# Side-chain replacements in a nanobody against a glyoxalase superfamily protein

The target was a Glyoxalase/Bleomycin resistance protein/Dioxygenase superfamily protein from Bacillota.

Target sequence: MENQIGFEGFIQIAIVVDDIGKAAETWANLFGVPVPEIRVQLPSHNPDLTYRGQPAYYGLKLAVIRAGGFVIELHEPDERPSTFREFLDKHGNGVHHLGFQVGERRDAVVGELEKMGYAMRTIGYYPGSSWTIVDSEDDLGVNLNIKPRA

Starting nanobody, numbered sequentially along the chain: QVKLEESGGGSVQTGGSLRLTCAASGRTKGIAMMGWFRQAPGKEREFVSGIGSDPTTTGYADSVKGRFTISRDNAKNTVDLQMNSLKPEDTAIYYCAATFWEFPSWKEENFDYWGQGTQVTVSS

A model of the two together, with the target as the first chain:
Amino acid sequence: MENQIGFEGFIQIAIVVDDIGKAAETWANLFGVPVPEIRVQLPSHNPDLTYRGQPAYYGLKLAVIRAGGFVIELHEPDERPSTFREFLDKHGNGVHHLGFQVGERRDAVVGELEKMGYAMRTIGYYPGSSWTIVDSEDDLGVNLNIKPRA
Amino acid sequence: QVKLEESGGGSVQTGGSLRLTCAASGRTKGIAMMGWFRQAPGKEREFVSGIGSDPTTTGYADSVKGRFTISRDNAKNTVDLQMNSLKPEDTAIYYCAATFWEFPSWKEENFDYWGQGTQVTVSS
Repeated sequence: MENQIGFEGFIQIAIVVDDIGKAAETWANLFGVPVPEIRVQLPSHNPDLTYRGQPAYYGLKLAVIRAGGFVIELHEPDERPSTFREFLDKHGNGVHHLGFQVGERRDAVVGELEKMGYAMRTIGYYPGSSWTIVDSEDDLGVNLNIKPRA
Repeated sequence: QVKLEESGGGSVQTGGSLRLTCAASGRTKGIAMMGWFRQAPGKEREFVSGIGSDPTTTGYADSVKGRFTISRDNAKNTVDLQMNSLKPEDTAIYYCAATFWEFPSWKEENFDYWGQGTQVTVSS
């Protein structure tokens, strides 16, 4: 029970696209919201960012659209190896992951998913929190992103 | 964790100059934009100046253009704000801010890390 993800923790749908400018504009127009700014992560040697167990080095464009109680994140990866580039090469445009905030249970939740046989495709950190991409798309049809609350 | 520490604040008369420095420490690899915001008593915090990971990418609020100059030393993980021709209206607490993302704008919500602020007082 304590190690369950819980649907009340659902906070995001993350979509990979090959043209974030077009996608962000189309999403905004369809839903009658302002076109979001596109932010850019340049490639950098960040020792706390991993992809399939190796230090990651990639660029990424991101746009965020608020959808009531959750967000829609649009991701456009650069050509370098990453979970988003892997997805785009394999599947084209599509839903990459569902994101869940699990608070202090992050390590326990991730540990249970590892026991079930899921690899942690990517782990990264940002102010006061982290993100962990669970490699579940073959079983669940979508990957998961597990985040602590803080 | 990134920590930002401002220095260089103080009191100066109208027409004077001050140089603020923001030093970033901790996990600083990959910091993209840095900037300065200020908050006068009873007012909302406002953008002053910003600088991208490319030091030639800079922005200034209209109220400070031509008087303030932002610069960045990536080797020292510092950002400086040279403030010339200071006016009483520049009196505020000045905050350093940083983010790991390049944005097309300097909106306050784009910045994830904030310093504790340094007081600048410009007297008549």

Nothing was measured experimentally; all structures and binding effects were predicted by a model.

## 1. R27H and S105N

In the starting binder, the first reference, CDR1 residue R27 formed a salt bridge with target D48, and CDR3 residue S105 hydrogen-bonded to target E37. With both replaced, predicted binding deteriorated sharply. The mutant could not be placed reliably on the target. Histidine is shorter than arginine and mostly uncharged, so it may have lost the salt bridge, but the replacements were not tested separately.

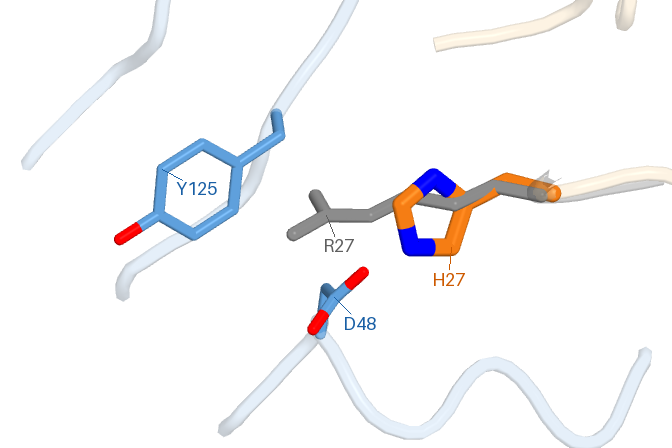
R27H near target D48 and Y125, with the mutant overlaid on the earlier pose (old side chain gray, new orange, target residues blue). Each close-up shows one of several predicted models, with close polar atoms joined by dashes; only those that persist from model to model count as bonds in the text.

## 2. K107Y

Binder K107, in CDR3, lay against target E37 and formed a salt bridge with it. With K107Y, the binder was predicted to bind far less avidly. No dependable binding mode emerged, suggesting that a neutral ring could not substitute for a positive charge beside this glutamate.

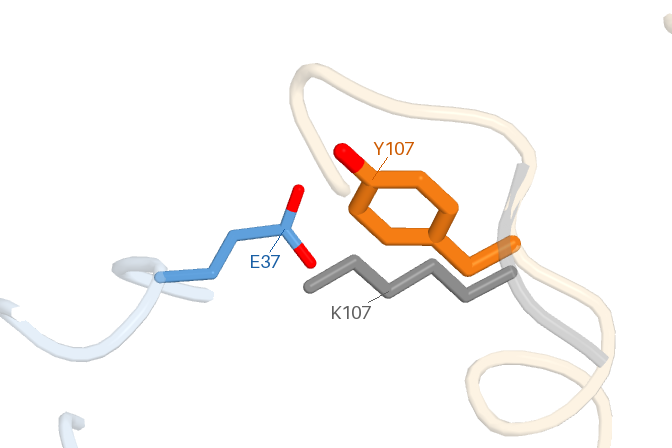
K107Y with target E37.

## 3. K29H

Binder K29, in CDR1, only grazed target H45. With K29H, the computed affinity rose. The histidine rested against the target loop at S44, H45 and N46 and hydrogen-bonded to the H45 backbone, while binder V2 gained contact with target P127. A compact polar ring probably fitted this loop better than a flexible lysine. This mutant became the reference.

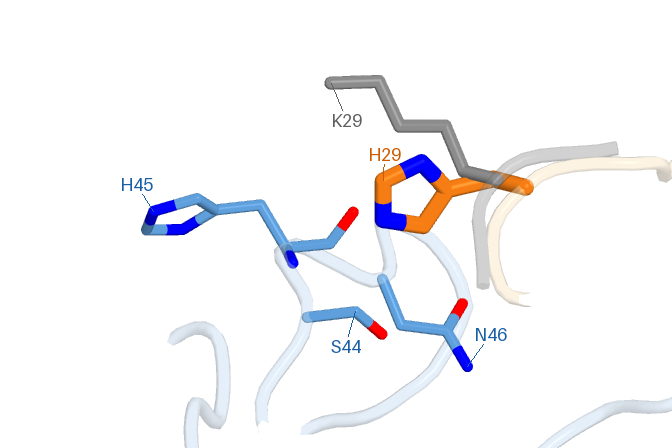
K29H with target S44, H45 and N46.

## 4. P104I and S105V

These CDR3 neighbors both met target E37, P104 through packing and S105 through a hydrogen bond. Next to the reference, the mutant was predicted to bind much worse. It adopted a different pose, with I104 against target V40 and L42 and V105 making no stable contact. Losing the proline's rigidity, the serine's hydroxyl or both may have unseated the loop.

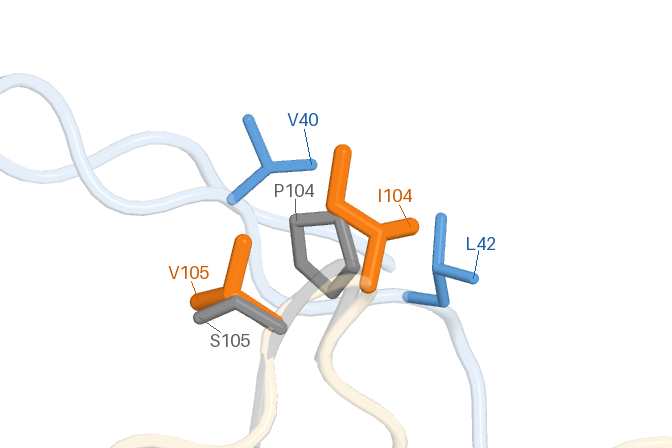
P104I and S105V with target V40 and L42, with the earlier binder overlaid on the new pose.

## 5. R27Y, E102F, F103Y and K107G

Binder R27 and K107 formed salt bridges with target D48 and E37, respectively. In CDR3, E102 shared a backbone hydrogen bond with target V40, and F103 lay against target R39. Versus the reference, the mutant bound far worse in the model. Its placement was uncertain. Removing both positive charges was a plausible cause, although no single replacement could be blamed.

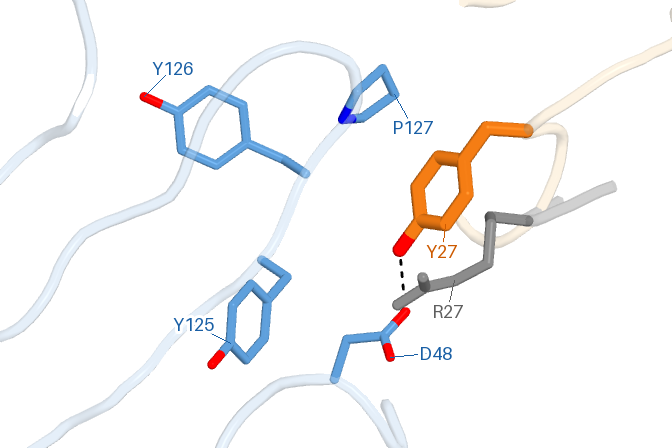
R27Y with target D48, Y125, Y126 and P127.

## 6. F103K and Y113V

These CDR3 aromatics rested on the target, F103 on R39 and Y113 on P127. After their replacement, the binder was expected to bind much more loosely. The model found no convincing complex. Lysine may have been repelled by target R39, and valine offered less surface to P127.

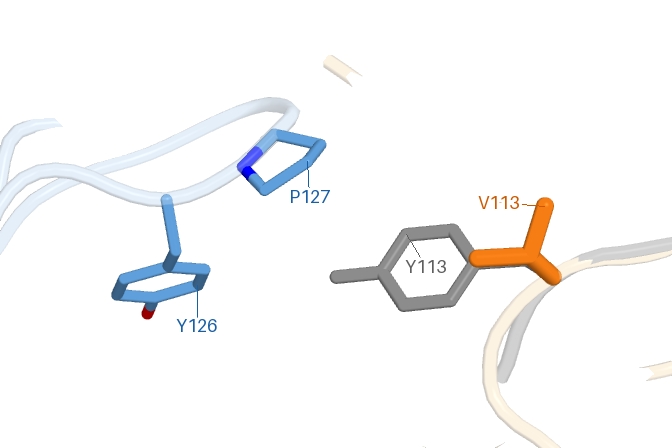
Y113V near target Y126 and P127, with the mutant overlaid on the earlier pose.

## 7. N110H

Binder N110, in CDR3, hydrogen-bonded to target E37. Relative to the reference, predicted binding of N110H deteriorated greatly. The histidine still bonded to E37, although binder H29 lost its packing against target H45. The local contacts did not explain so large an effect.

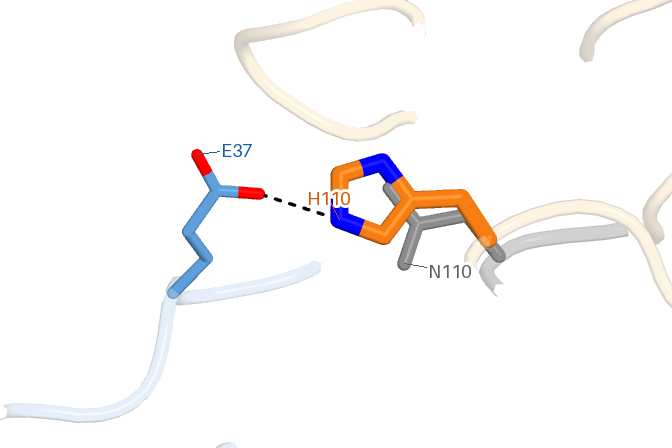
N110H with target E37.

## 8. W101Y and P104H

Binder W101, in CDR3, covered the target's strand residues R39, V40, Q41 and L62, while P104 touched target E37. The double mutant was predicted to bind far less avidly. It had no well-defined position on the target. Tyrosine may have been too small for the tryptophan's site, or the loop may have needed its proline.

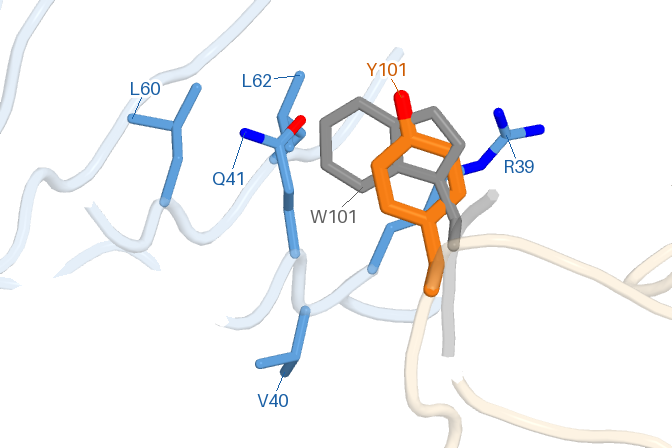
W101Y with target R39, V40, Q41, L60 and L62.

## 9. F103L and P104S

Binder F103 and P104 lay against target R39 and E37, respectively. With both replaced, the computed affinity fell steeply. L103 touched target E37 and R39, S104 hydrogen-bonded to E37, and binder E102 reached target L42. However, binder K107 lost its salt bridge and H29 its bond to the target H45 backbone. The new contacts apparently did not offset these losses, which may have reflected a more flexible CDR3.

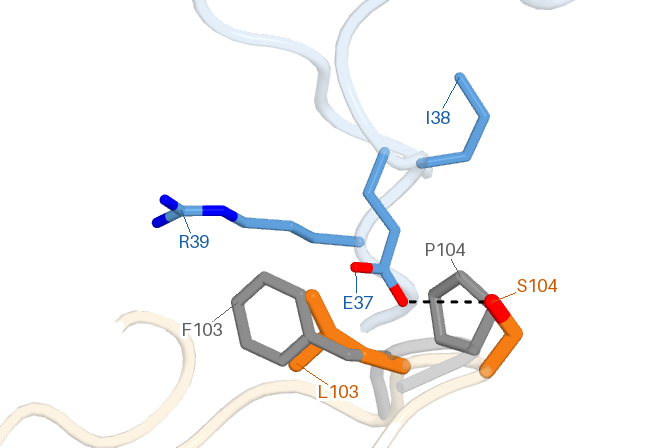
F103L and P104S with target E37, I38 and R39.

## 10. F100D, F103W, N110H and F111Y

Within CDR3, F100 and F111 had no persistent target contact, F103 rested on target R39, and N110 bonded to target E37. Next to the reference, this mutant was predicted to bind better.

W103 spanned target E37 and R39, H110 kept the hydrogen bond, and binder E102 gained packing against target L42. D100 only brushed target V40 and Q41, and Y111 made no lasting contact. Binder V2 lost contact with target P127, and H29 lost its bond to the H45 backbone. The broader ring at 103 may have helped, but its contribution was not isolated. All four replacements entered the reference, including N110H, which had been unfavorable alone.

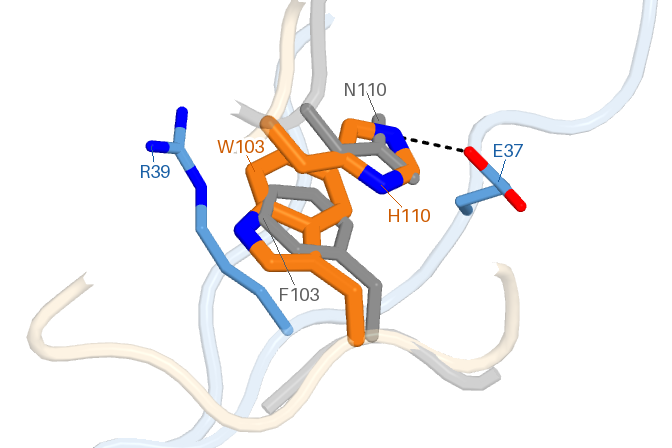
F103W and N110H with target E37 and R39.

## 11. R27Y, H29M, E102S and P104E

Binder R27 now only skimmed target N46, P47 and D48, and H29 lay against target H45. Binder E102 engaged target V40 and L42, and P104 touched E37. Versus the reference, the mutant's modelled binding was far worse. No reliable pose was obtained. Among several possible causes, E104 would have put a negative charge beside target E37.

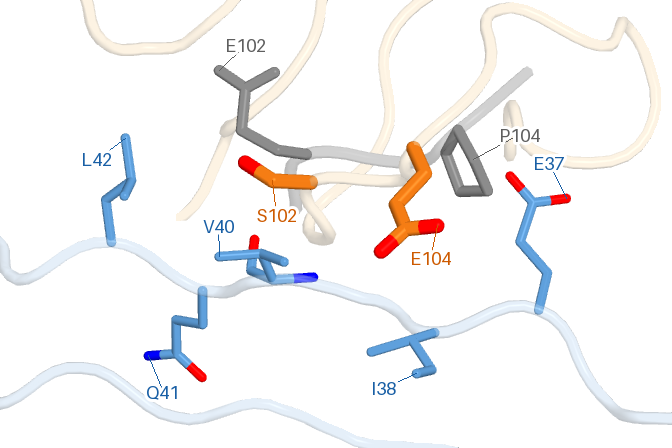
E102S and P104E with target E37, I38, V40, Q41 and L42.

## 12. H29L, D100F, W103F and H110N

This mutant restored three starting CDR3 residues and altered H29, which rested on target H45. Binder D100 had grazed target V40 and Q41, W103 had covered E37 and R39, and H110 had bonded to E37. After these replacements, the binder was expected to bind more loosely.

L29 and F100 made much the same contacts as their predecessors. However, F103 reached only R39, N110 scarcely met E37, and binder E102 lost contact with target L42. Reduced CDR3 packing was therefore a plausible explanation.

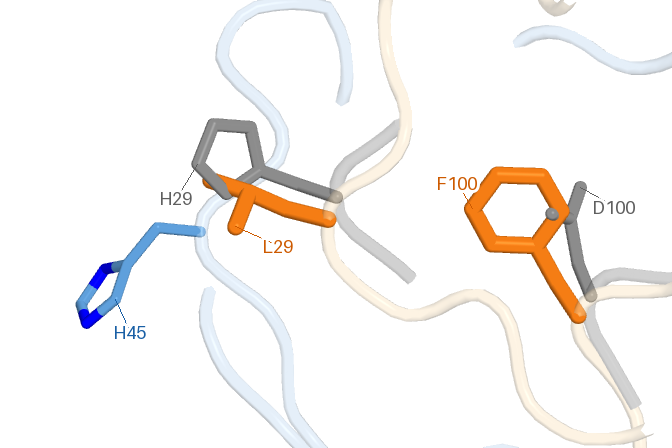
H29L and D100F with target H45.

## 13. K107R

Binder K107 formed a salt bridge with target E37. With K107R, predicted binding persisted essentially unchanged. Arginine kept the bridge, which, together with the K107Y result, suggested that charge mattered more here than shape. The reference retained lysine.

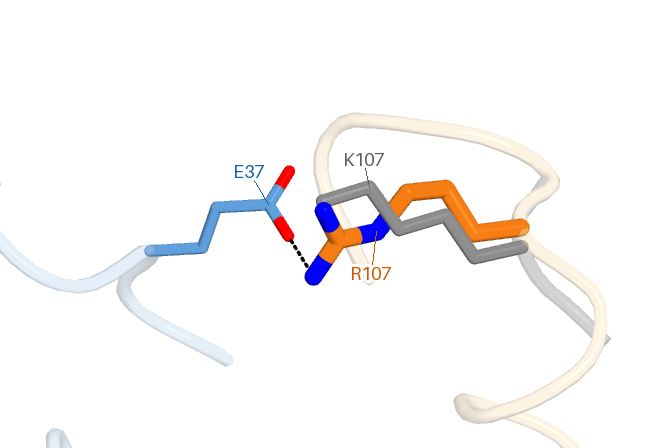
K107R with target E37.

## 14. H29F and G52R

Binder H29 lay against target H45, whereas G52, in CDR2, had no stable target contact. With both replaced, the binder was predicted to bind more avidly. F29 settled against target N46 and P47, R52 made no lasting contact, and binder Y113 lost its contact with target P127. Aromatic packing against proline may have contributed, although an indirect effect of R52 could not be excluded. Both replacements joined the reference.

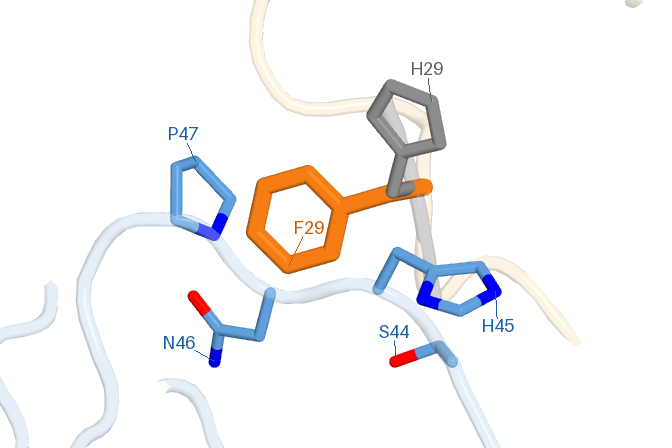
H29F with target S44, H45, N46 and P47.

## 15. H110N

Binder H110 hydrogen-bonded to target E37. With H110N, the computed affinity stayed about where it was. Asparagine made the same bond, so the preference between these residues seemed to depend on the surrounding sequence. The reference kept histidine.

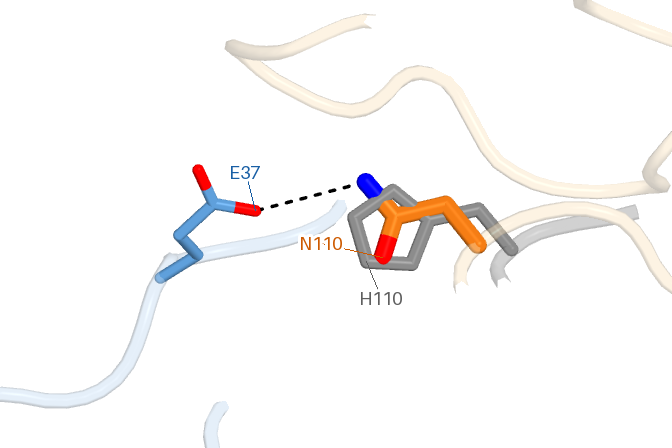
H110N with target E37.

## 16. F29L, G30A, S53I and E102Y

Binder F29 rested on target N46 and P47, while G30 (CDR1) and S53 (CDR2) lightly touched target S44 and L42, respectively. Binder E102 engaged target V40 and L42. Next to the reference, the mutant was predicted to bind much worse.

Y102 preserved the backbone bond to V40 and the packing against L42, and binder Y113 regained contact with target P127. L29, A30 and I53 made no stable contacts, pointing to lost hold on the target's L42–P47 loop as a likely cause.

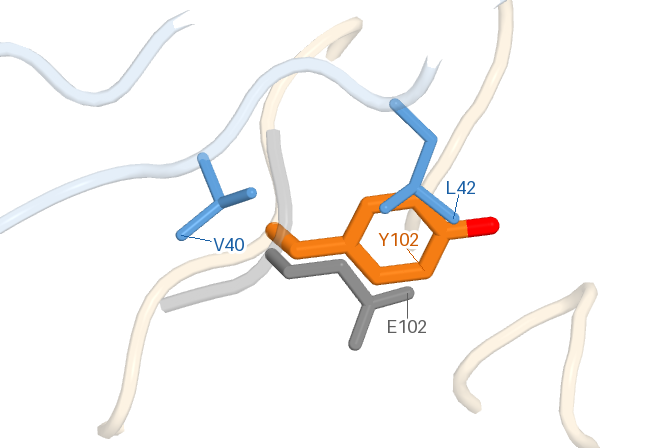
E102Y with target V40 and L42.

## Best design and target preferences

Mutant 14 was the best design, with a confidently modelled interface and far stronger predicted binding than the start. It carried K29F, G52R, F100D, F103W, N110H and F111Y.

Final sequence: QVKLEESGGGSVQTGGSLRLTCAASGRTFGIAMMGWFRQAPGKEREFVSGIRSDPTTTGYADSVKGRFTISRDNAKNTVDLQMNSLKPEDTAIYYCAATDWEWPSWKEEHYDYWGQGTQVTVSS

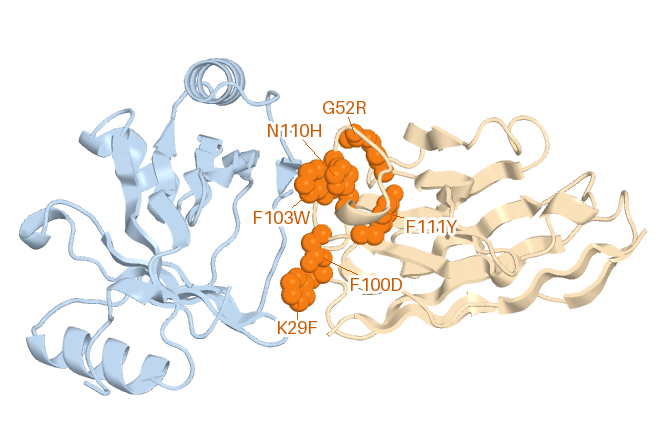
The final complex, with the target pale blue, the binder pale orange and side chains differing from the start as orange spheres.

The predictions favored large aromatic residues in CDR3, with binder W101 over target R39, V40, Q41 and L62, and W103 over E37 and R39. Between them, position 102 bonded to target V40 through its backbone and packed against L42. Target E37 was best served by a positive lysine or arginine at binder position 107, with hydrogen-bond donors at 105 (serine) and 110 (histidine or, in the final context, asparagine).

In CDR1, the predictions favored a ring at position 29 against the target's S44–P47 loop. They also favored keeping R27, which in the final design paired with target D48 and hydrogen-bonded to the Y125 backbone.

The clearest change to avoid was removing the charge at 107. Every mutant replacing binder R27, W101, P104 or S105 also had much weaker predicted binding, as did those with a non-aromatic residue at 103, although these replacements were only tested in combination with others.